A tyrosine projected from a helix of the transcriptional regulator SlyA, from Bacillota, with arginines and a histidine close by. Its ring offered a surface for nonpolar packing, and its hydroxyl a partner for hydrogen bonding. An 80-residue minibinder was modelled against this site. All structures and binding outcomes here were predictions, with no experimental measurement behind them.

Target sequence: MADIRSNELYNALKRLNRQIYRYAHQAMPPKAGLHRGQIHLLFLISRNDGVIQRDLADSMDIRPSSLTEMLIKLEQEAFVVRKQDEKDQRIMHIHLTAKGKAAVKGFTEANAKLTAAIFNCLMAEEIEKMLELVQKISENLETLDNPDSGTGNGRGRQPHGHHPHHHWD

Starting binder: MTEQEKLQQAALQEMVAKFEAKKAQGDGSSETLRKIVEDFIEKYSGIFSKRDFMDVLLDLRQALPEYKLELDEFMDEKLN

The predicted pose of the binder on its target:
Amino acid sequence: MADIRSNELYNALKRLNRQIYRYAHQAMPPKAGLHRGQIHLLFLISRNDGVIQRDLADSMDIRPSSLTEMLIKLEQEAFVVRKQDEKDQRIMHIHLTAKGKAAVKGFTEANAKLTAAIFNCLMAEEIEKMLELVQKISENLETLDNPDSGTGNGRGRQPHGHHPHHHWD
Amino acid sequence: MTEQEKLQQAALQEMVAKFEAKKAQGDGSSETLRKIVEDFIEKYSGIFSKRDFMDVLLDLRQALPEYKLELDEFMDEKLN
């Protein structure tokens, strides 16, 4: 039997996620042909310059063809460079150009203003508490997805090398 | 659930069903998904607001996580 307050919270979180996405879309419209997916992809590359194209698609949980099509567009506009591996032509390394780095920096600055506006109704301690609670729920969901990943007694747990699955794009 | 919310859910379910049928036939391309989204926008033009379209496409994005890059592109192109 589902708890009424838990159902209310579940529905409120769904509604809040939609509200945040709509606000972000309105407040940060695409510029110079860069869509939200493109800029987030550049951000991920900025965190791991030279990332192998296949590994990037796997970490994002997307179709390899989706990533290839997007990278071709970004390369044509000089945001990235794709380089074949010297020893294995099937391996492609992805590098951010100076133009790509500038785009990521601009996104980061705009995103900081966006998040400040979204959460300006909260005191700092309320933001900290919400973050703690969200992380607790996230960890529980990871356990449910991978029930045998833990050690059972909970000491010395080591994180696996999972890339975060992100929905904010 | 409101009449608008029922209509949004029906539209979502229709798009998912159409695309899953196309995928089962071997046609899960980004162009096939684009056509389904374009037909949805045309069908509900004058019925849904920009906000309604965004909500349904966000739900579609969650239902088709492997296509989130394509859907982000479509939303930026169609709803700006």
């Amino acid at each position: 039997m589902a708890d009424i307050r838990s159902n209310e919270l579940y529905n409120a979180l769904k509604r809040l996620n939609r509200q945040i996405y709509r606000y972000a879309h309105q407040a940060m419209p695409p510029k110079a042909g860069l869509h939200r997916g493109q800029i987030h992809l550049l951000f991920l590359i900025s965190r791991n310059d030279g990332v192998i194209q296949r590994d990037l698609a796997d970490s994002m949980d997307i179709r390899p063809s989706s990533l290839t099509e997007m990278l071709i567009k970004l390369e044509q506009e000089a945001f990235v460079v794709r380089k074949q591996d010297e020893k294995d032509q099937r391996i492609m390394h992805i590098h951010l150009t100076a133009k790509g780095k500038a785009a990521v920096k601009g996104f980061t600055e705009a995103n900081a203003k966006l998040t400040a506006a979204i959460f300006n109704c909260l005191m700092a301690e309320e933001i900290e508490k919400m973050l703690e609670l969200v992380q607790k729920i996230s960890e529980n969901l990871e356990t449910l997805d991978n029930p045998d990943s833990g050690t059972g007694n909970g000491r010395g747990r080591q994180p696996h090398g999972h890339h975060p699955h992100h929905h904010w794009d | 659930m409101t009449e608008q919310e029922k209509l949004q859910q029906a539209a979502l379910q229709e798009m998912v069903a159409k695309f899953e049928a196309k995928k089962a036939q071997g046609d899960g391309s980004s162009e096939t998904l684009r056509k389904i989204v374009e037909d949805f926008i045309e069908k509900y033009s004058g019925i849904f607001s920009k906000r309604d379209f965004m909500d349904v496409l966000l739900d579609l994005r969650q239902a088709l996580p492997e296509y989130k890059l394509e859907l982000d592109e479509f939303m930026d192109e169609k709803l700006n």

The binder's third helix lay along target Arg18, Tyr21 and Arg22. Its fourth helix ran from target Met60, Ile62 and Arg63 past Tyr21 to His25 and His35. Each design was compared with its parent, the best sequence up to that point.

## Design 1: The C-terminus

L79F/N80S versus the parent: equivalent in predicted binding. Phe79, like the leucine before it, only grazed target His25. The shorter Ser80 gave up the asparagine's hydrogen bond to His25 and its packing against target Pro30, at no apparent net cost. The starting sequence remained the parent.

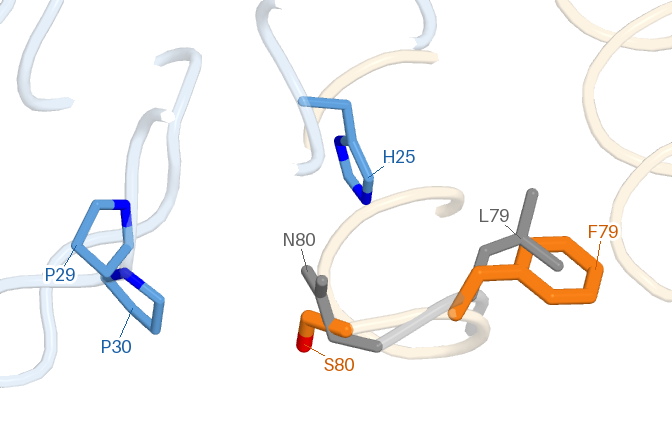
L79F/N80S near target His25, Pro29 and Pro30, with old side chains in gray, new ones in orange and target residues in blue. Throughout, dashed lines are the polar contacts of just the one model drawn; the text counts only contacts that most of the models share.

## Design 2: Positions 55 and 77

Benchmarked against the parent, D55I/E77D ranked far lower for predicted binding. No reliable pose emerged, and the pair was discarded. Binder Asp55, in helix 3, had formed a salt bridge with target Arg22, whereas Glu77 had no lasting contact. Replacing a counter-charge with hydrocarbon was the likelier cause.

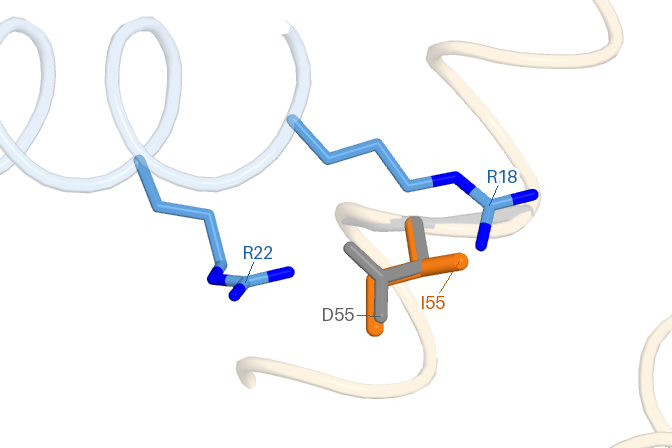
D55I, laid onto the parent's pose, beside target Arg18 and Arg22.

## Design 3: Two isoleucines

Consider V16I/L58I, which greatly improved predicted binding. Position 16, in helix 1, stayed clear of the target, and Ile58 packed against target Arg18 and Tyr21 just as leucine had. Elsewhere, binder Ser30 and Glu66 gained contacts with target Arg63, while binder Arg61 lost a backbone hydrogen bond to target Asp169. Branching nearer the backbone may have adjusted the fit, but neither substitution was tested alone. This design became the parent.

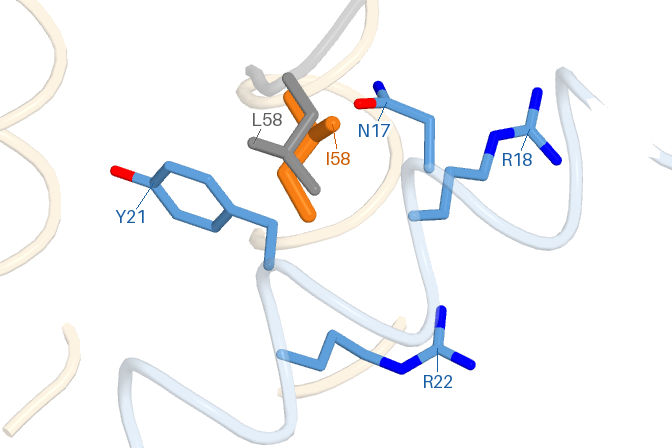
L58I among target Asn17, Arg18, Tyr21 and Arg22.

## Design 4: Positions 30 and 72

In the model, S30Q/D72V made the binder much less sticky toward the target. Gln30, in helix 2, kept the serine's hydrogen bond to target Glu69 but lost the one to Arg63. In helix 4, Asp72 had both packed on and hydrogen-bonded to target Tyr21, while valine, with no polar side-chain atoms, merely brushed it. Either loss could have mattered, and neither substitution was kept.

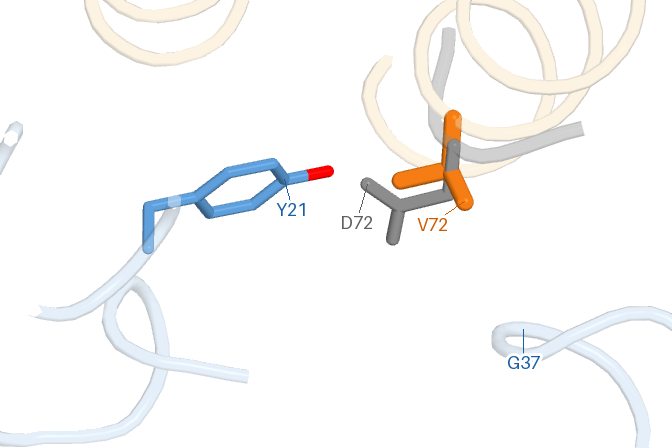
D72V beside target Tyr21 and Gly37.

## Design 5: Positions 55 and 79

D55E/L79Y versus the parent: weaker predicted binding. Glu55 preserved the salt bridge to target Arg22 but lacked the aspartate's packing on Arg18, and binder Arg51 and Met54 no longer packed against Arg22. Tyr79 stayed at the fringe of target His25. The pair was set aside, with the suggestion that side-chain length mattered at 55 as well as charge.

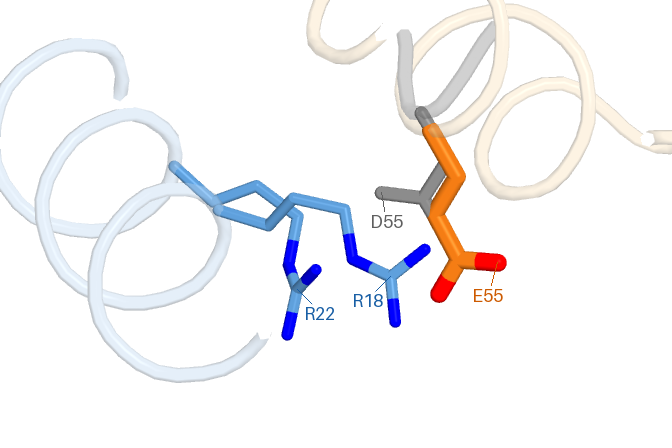
D55E beside target Arg18 and Arg22.

## Design 6: Positions 62 and 75

Against the parent, Q62S/M75W ranked lower for predicted binding, although both residues added contacts. Ser62 hydrogen-bonded to target Asn17, which glutamine had scarcely reached. Trp75 kept the methionine's packing on target Tyr21 and added packing and a hydrogen bond with His25. Binder Met54, however, lost its hold on His25, and Glu66 its packing on target Arg63. The bulky indole may have displaced existing contacts, and the parent stood.

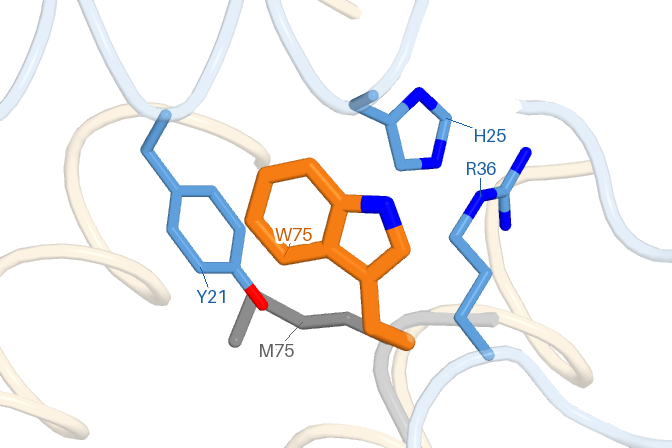
M75W among target Tyr21, His25 and Arg36.

## Design 7: Position 51

The lone substitution R51K left predicted binding essentially unchanged. Lysine, like arginine, packed against target Arg22 from helix 3 and held a positive charge close to it. The exchange thus preserved both the contact and the possible repulsion, and Arg51 was retained.

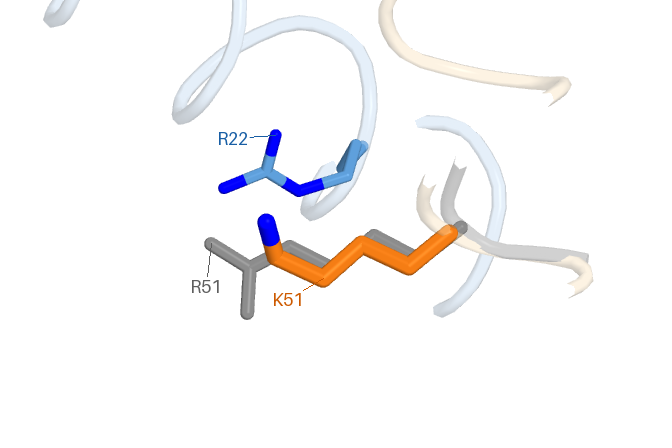
R51K beside target Arg22.

## Design 8: Aromatics in helix 3

I58F/R61W rendered the modelled binder less sticky. Phe58 extended its packing from target Arg18 and Tyr21 to Asn17, but Trp61 made no steady contact where arginine had lain against Tyr21. Binder Asp72 also lost its hydrogen bond to Tyr21, and Ser30 and Glu66 lost contacts with target Arg63. New packing by helix 4 on target Gly37 and Pro30 suggested a shifted pose. Both substitutions were dropped.

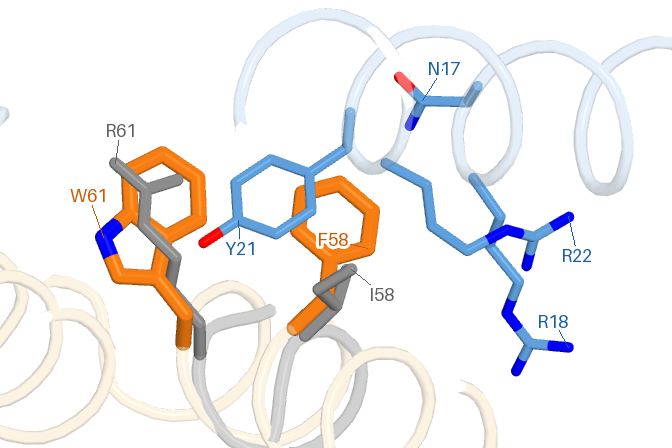
I58F/R61W near target Asn17, Arg18, Tyr21 and Arg22.

## Design 9: Position 79

L79F versus the parent: stronger predicted binding. Near the end of helix 4, phenylalanine made no more than the leucine's glancing contact with target His25. Binder Asn80 gained packing on target Pro30, while Met54 lost packing on target Arg22. These small shifts did not clearly explain the gain, but it belonged to this one substitution, which was carried forward.

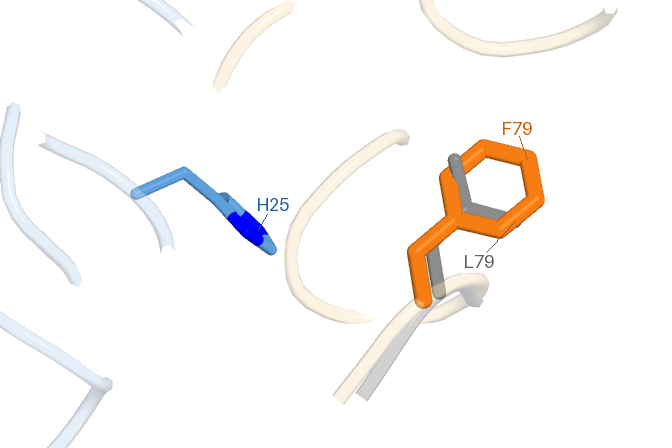
L79F beside target His25.

## Design 10: Positions 28 and 61

Compared with the parent, G28M/R61Y ranked lower for predicted binding. Loop position 28 stayed marginal to target Arg63. Binder Arg61 had packed on target Tyr21 and formed a salt bridge with target Asp169, and tyrosine did neither. As with tryptophan, a ring seemed a poor replacement for a long, flexible cation, though losing glycine could also have strained the loop. The parent was unchanged.

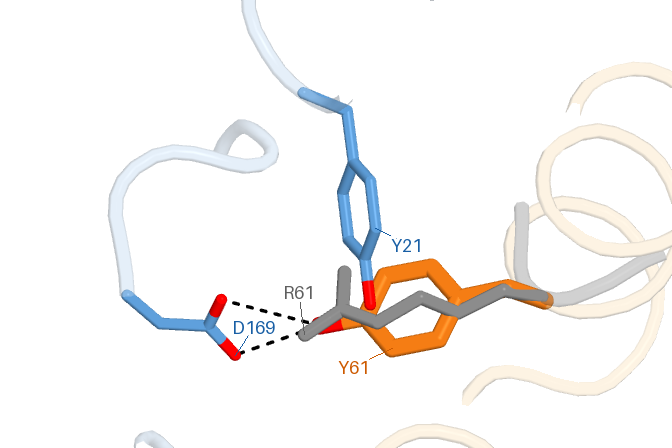
R61Y near target Tyr21 and Asp169.

## Design 11: Nonpolar residues of helix 4

Consider L69I/M75K, which sharply worsened predicted binding. The complex could not be modelled with confidence, and the pair was rejected. Binder Leu69 had packed against target Met60 and Ile62, and Met75 against Tyr21. Isoleucine may have fitted the first patch poorly, or lysine may have brought an unwelcome charge to the second.

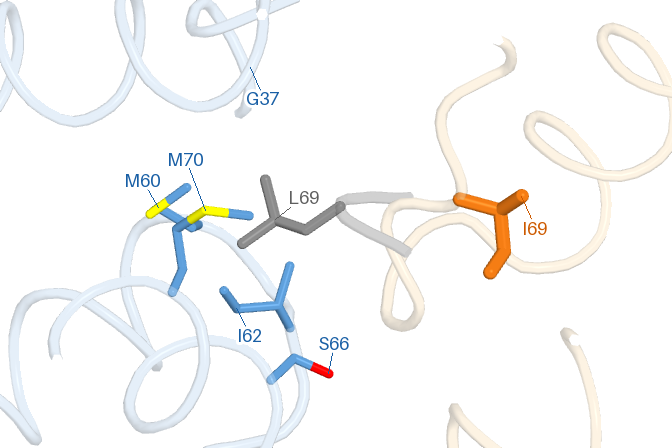
L69I, laid onto the parent's pose, among target Gly37, Met60, Ile62, Ser66 and Met70.

## Design 12: Position 73

With E73W, the modelled binder was no more or less sticky. In helix 4, glutamate had packed on target His35 and formed a salt bridge with target Lys73, while tryptophan packed against both. Added nonpolar contact plausibly offset the lost ion pair. Glu73 stayed.

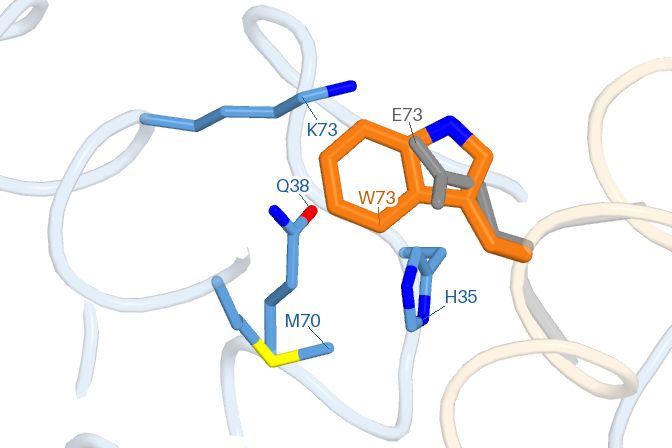
E73W among target His35, Gln38, Met70 and Lys73.

## Design 13: Two glutamines

Q9W/Q62E versus the parent: about equal in predicted binding. Position 9, in helix 1, remained away from the target. Glu62 lost the hydrogen bond that glutamine made to target Asn17 in this parent, and the salt bridge from binder Arg61 to target Asp169 also disappeared. Neither contact appeared essential, and the parent was kept.

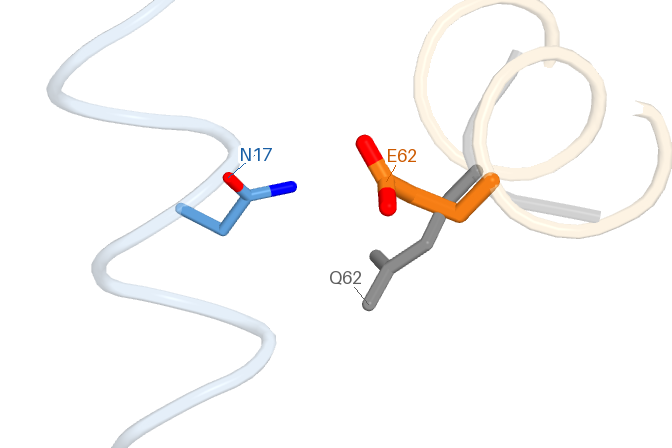
Q62E beside target Asn17.

## Design 14: Positions 30 and 80

Measured against the parent's prediction, S30Y/N80I ranked lower for binding. Tyr30 lost both of the serine's hydrogen bonds, to target Arg63 and Glu69, perhaps because its hydroxyl sat too far from the backbone. Ile80 gave up the asparagine's bond to target His25 and its packing on target Pro30. Neither was adopted.

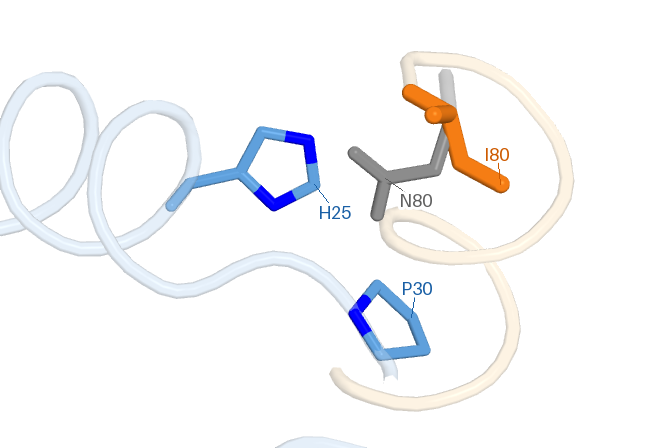
N80I near target His25 and Pro30.

## Design 15: Positions 72 and 80

The pair D72M/N80A worsened predicted binding. Met72 packed on target Arg36 and Gly37 in place of the aspartate's contacts with Tyr21, and Ala80 lost those with target His25 and Pro30. Binder Asp76 gained a salt bridge and a backbone hydrogen bond with Arg36, evidently not enough to compensate. The parent again stood.

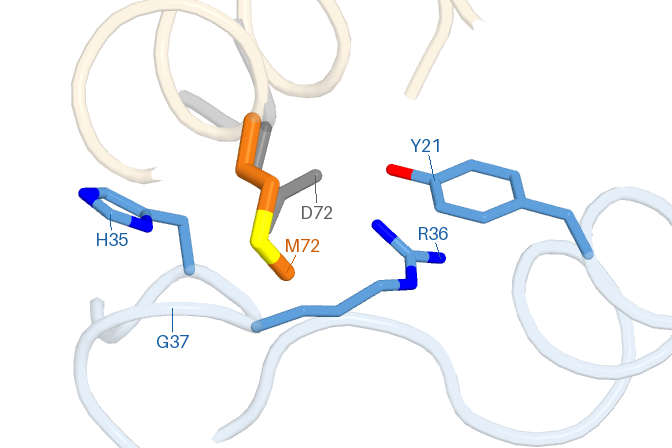
D72M among target Tyr21, His35, Arg36 and Gly37.

## Design 16: Two loop positions

S49K/N80S made the binder stickier in the model. Neither serine nor lysine at 49 contacted the target steadily. Ser80 lost the hydrogen bond to target His25 but still packed on target Pro30, and binder Asp76 gained a hydrogen bond to the backbone of target Arg36. Contacts with target Asn17 and His35, from binder Gln62 and Glu73, lapsed. The cause of the gain was unclear, especially as N80S had been part of a neutral pair in design 1. Both substitutions entered the parent.

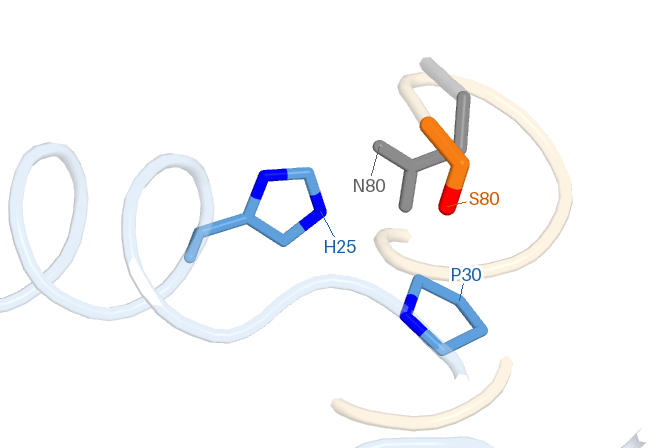
N80S near target His25 and Pro30.

## Design 17: Positions 61 and 72

R61K/D72E versus the parent: far weaker predicted binding, despite conserved charges. Lys61 only skimmed target Tyr21 and lost the salt bridge to target Asp169, as did binder Lys68. Glu72 retained the aspartate's hydrogen bond and packing with Tyr21, but binder Met75 lost its backbone bond to target His25. Arginine's flat guanidinium may have suited the ring better, or the longer acid may have displaced helix 4. The pair was discarded.

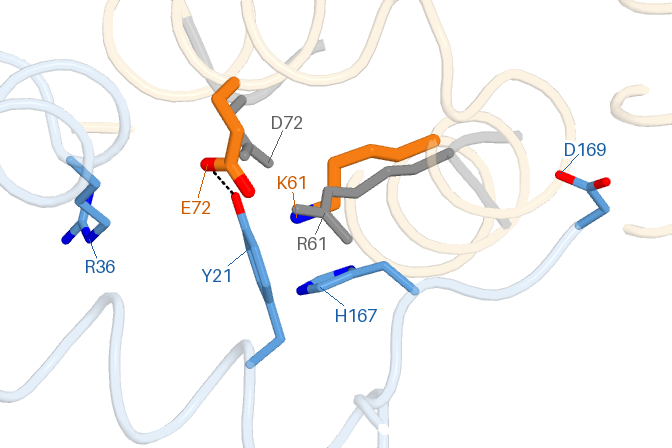
R61K/D72E near target Tyr21, Arg36, His167 and Asp169.

## Design 18: Positions 66 and 76

Benchmarked against the parent, E66D/D76K ranked far lower for predicted binding. In the loop before helix 4, Asp66 packed on target Ile62 and Arg63 but lost the glutamate's backbone-to-backbone bond with Arg63. Lys76 still packed on target His35, but traded the aspartate's hydrogen bonds to His25 and the Arg36 backbone for contacts with target Gly33 and Leu34. Reversing charge near an arginine plausibly contributed, and neither substitution was kept.

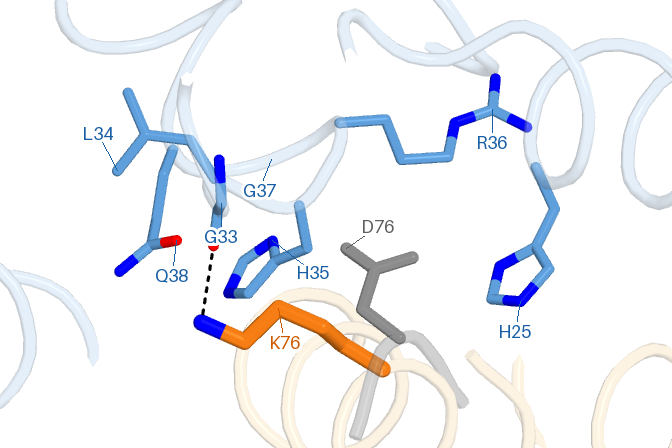
D76K near target His25, Gly33, Leu34, His35 and Arg36.

## What the target favored

Design 16 was the best overall. It carried V16I/S49K/L58I/L79F/N80S and was predicted to bind far better than the start, with a confidently modelled interface.

Final binder: MTEQEKLQQAALQEMIAKFEAKKAQGDGSSETLRKIVEDFIEKYSGIFKKRDFMDVLIDLRQALPEYKLELDEFMDEKFS

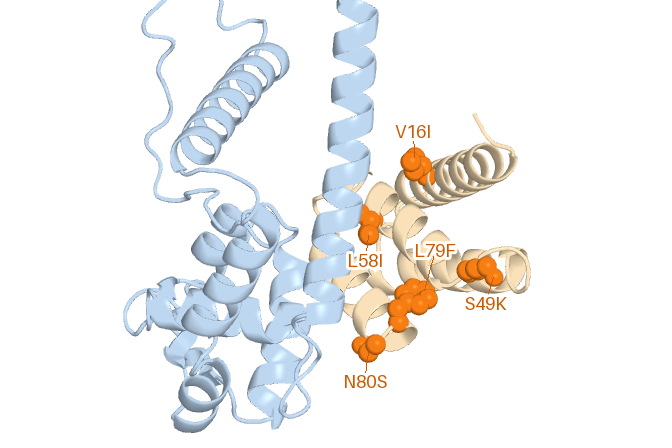
The whole final complex, with the target in pale blue, the binder in pale orange and side chains that differ from the start as orange spheres.

The predictions favored surrounding target Tyr21 with aliphatic side chains at binder positions 54, 58 and 75, an arginine at 61 and a hydrogen-bonding aspartate at 72. They also favored acids facing the target's arginines: Asp55 for Arg22, Asp59 for Arg18 and Glu70 for Arg63, although the last two were never varied. Binder Leu69 covered target Met60 and Ile62, the small Ser30 bridged target Arg63 and Glu69, and Asp76 linked target His25 to the Arg36 backbone.

At the edges, positions 51 and 73 tolerated the alternatives tried, and phenylalanine was preferred to leucine at 79. The predictions argued against aromatic bulk at 30, 58, 61 and 75, lysine at 61, 75 or 76, and lengthening or removing the aspartates at 55 and 72. Most of these cautions came from paired substitutions and so remained inferences. Around the tyrosine, preserving a close fit appeared to count for more than adding contacts.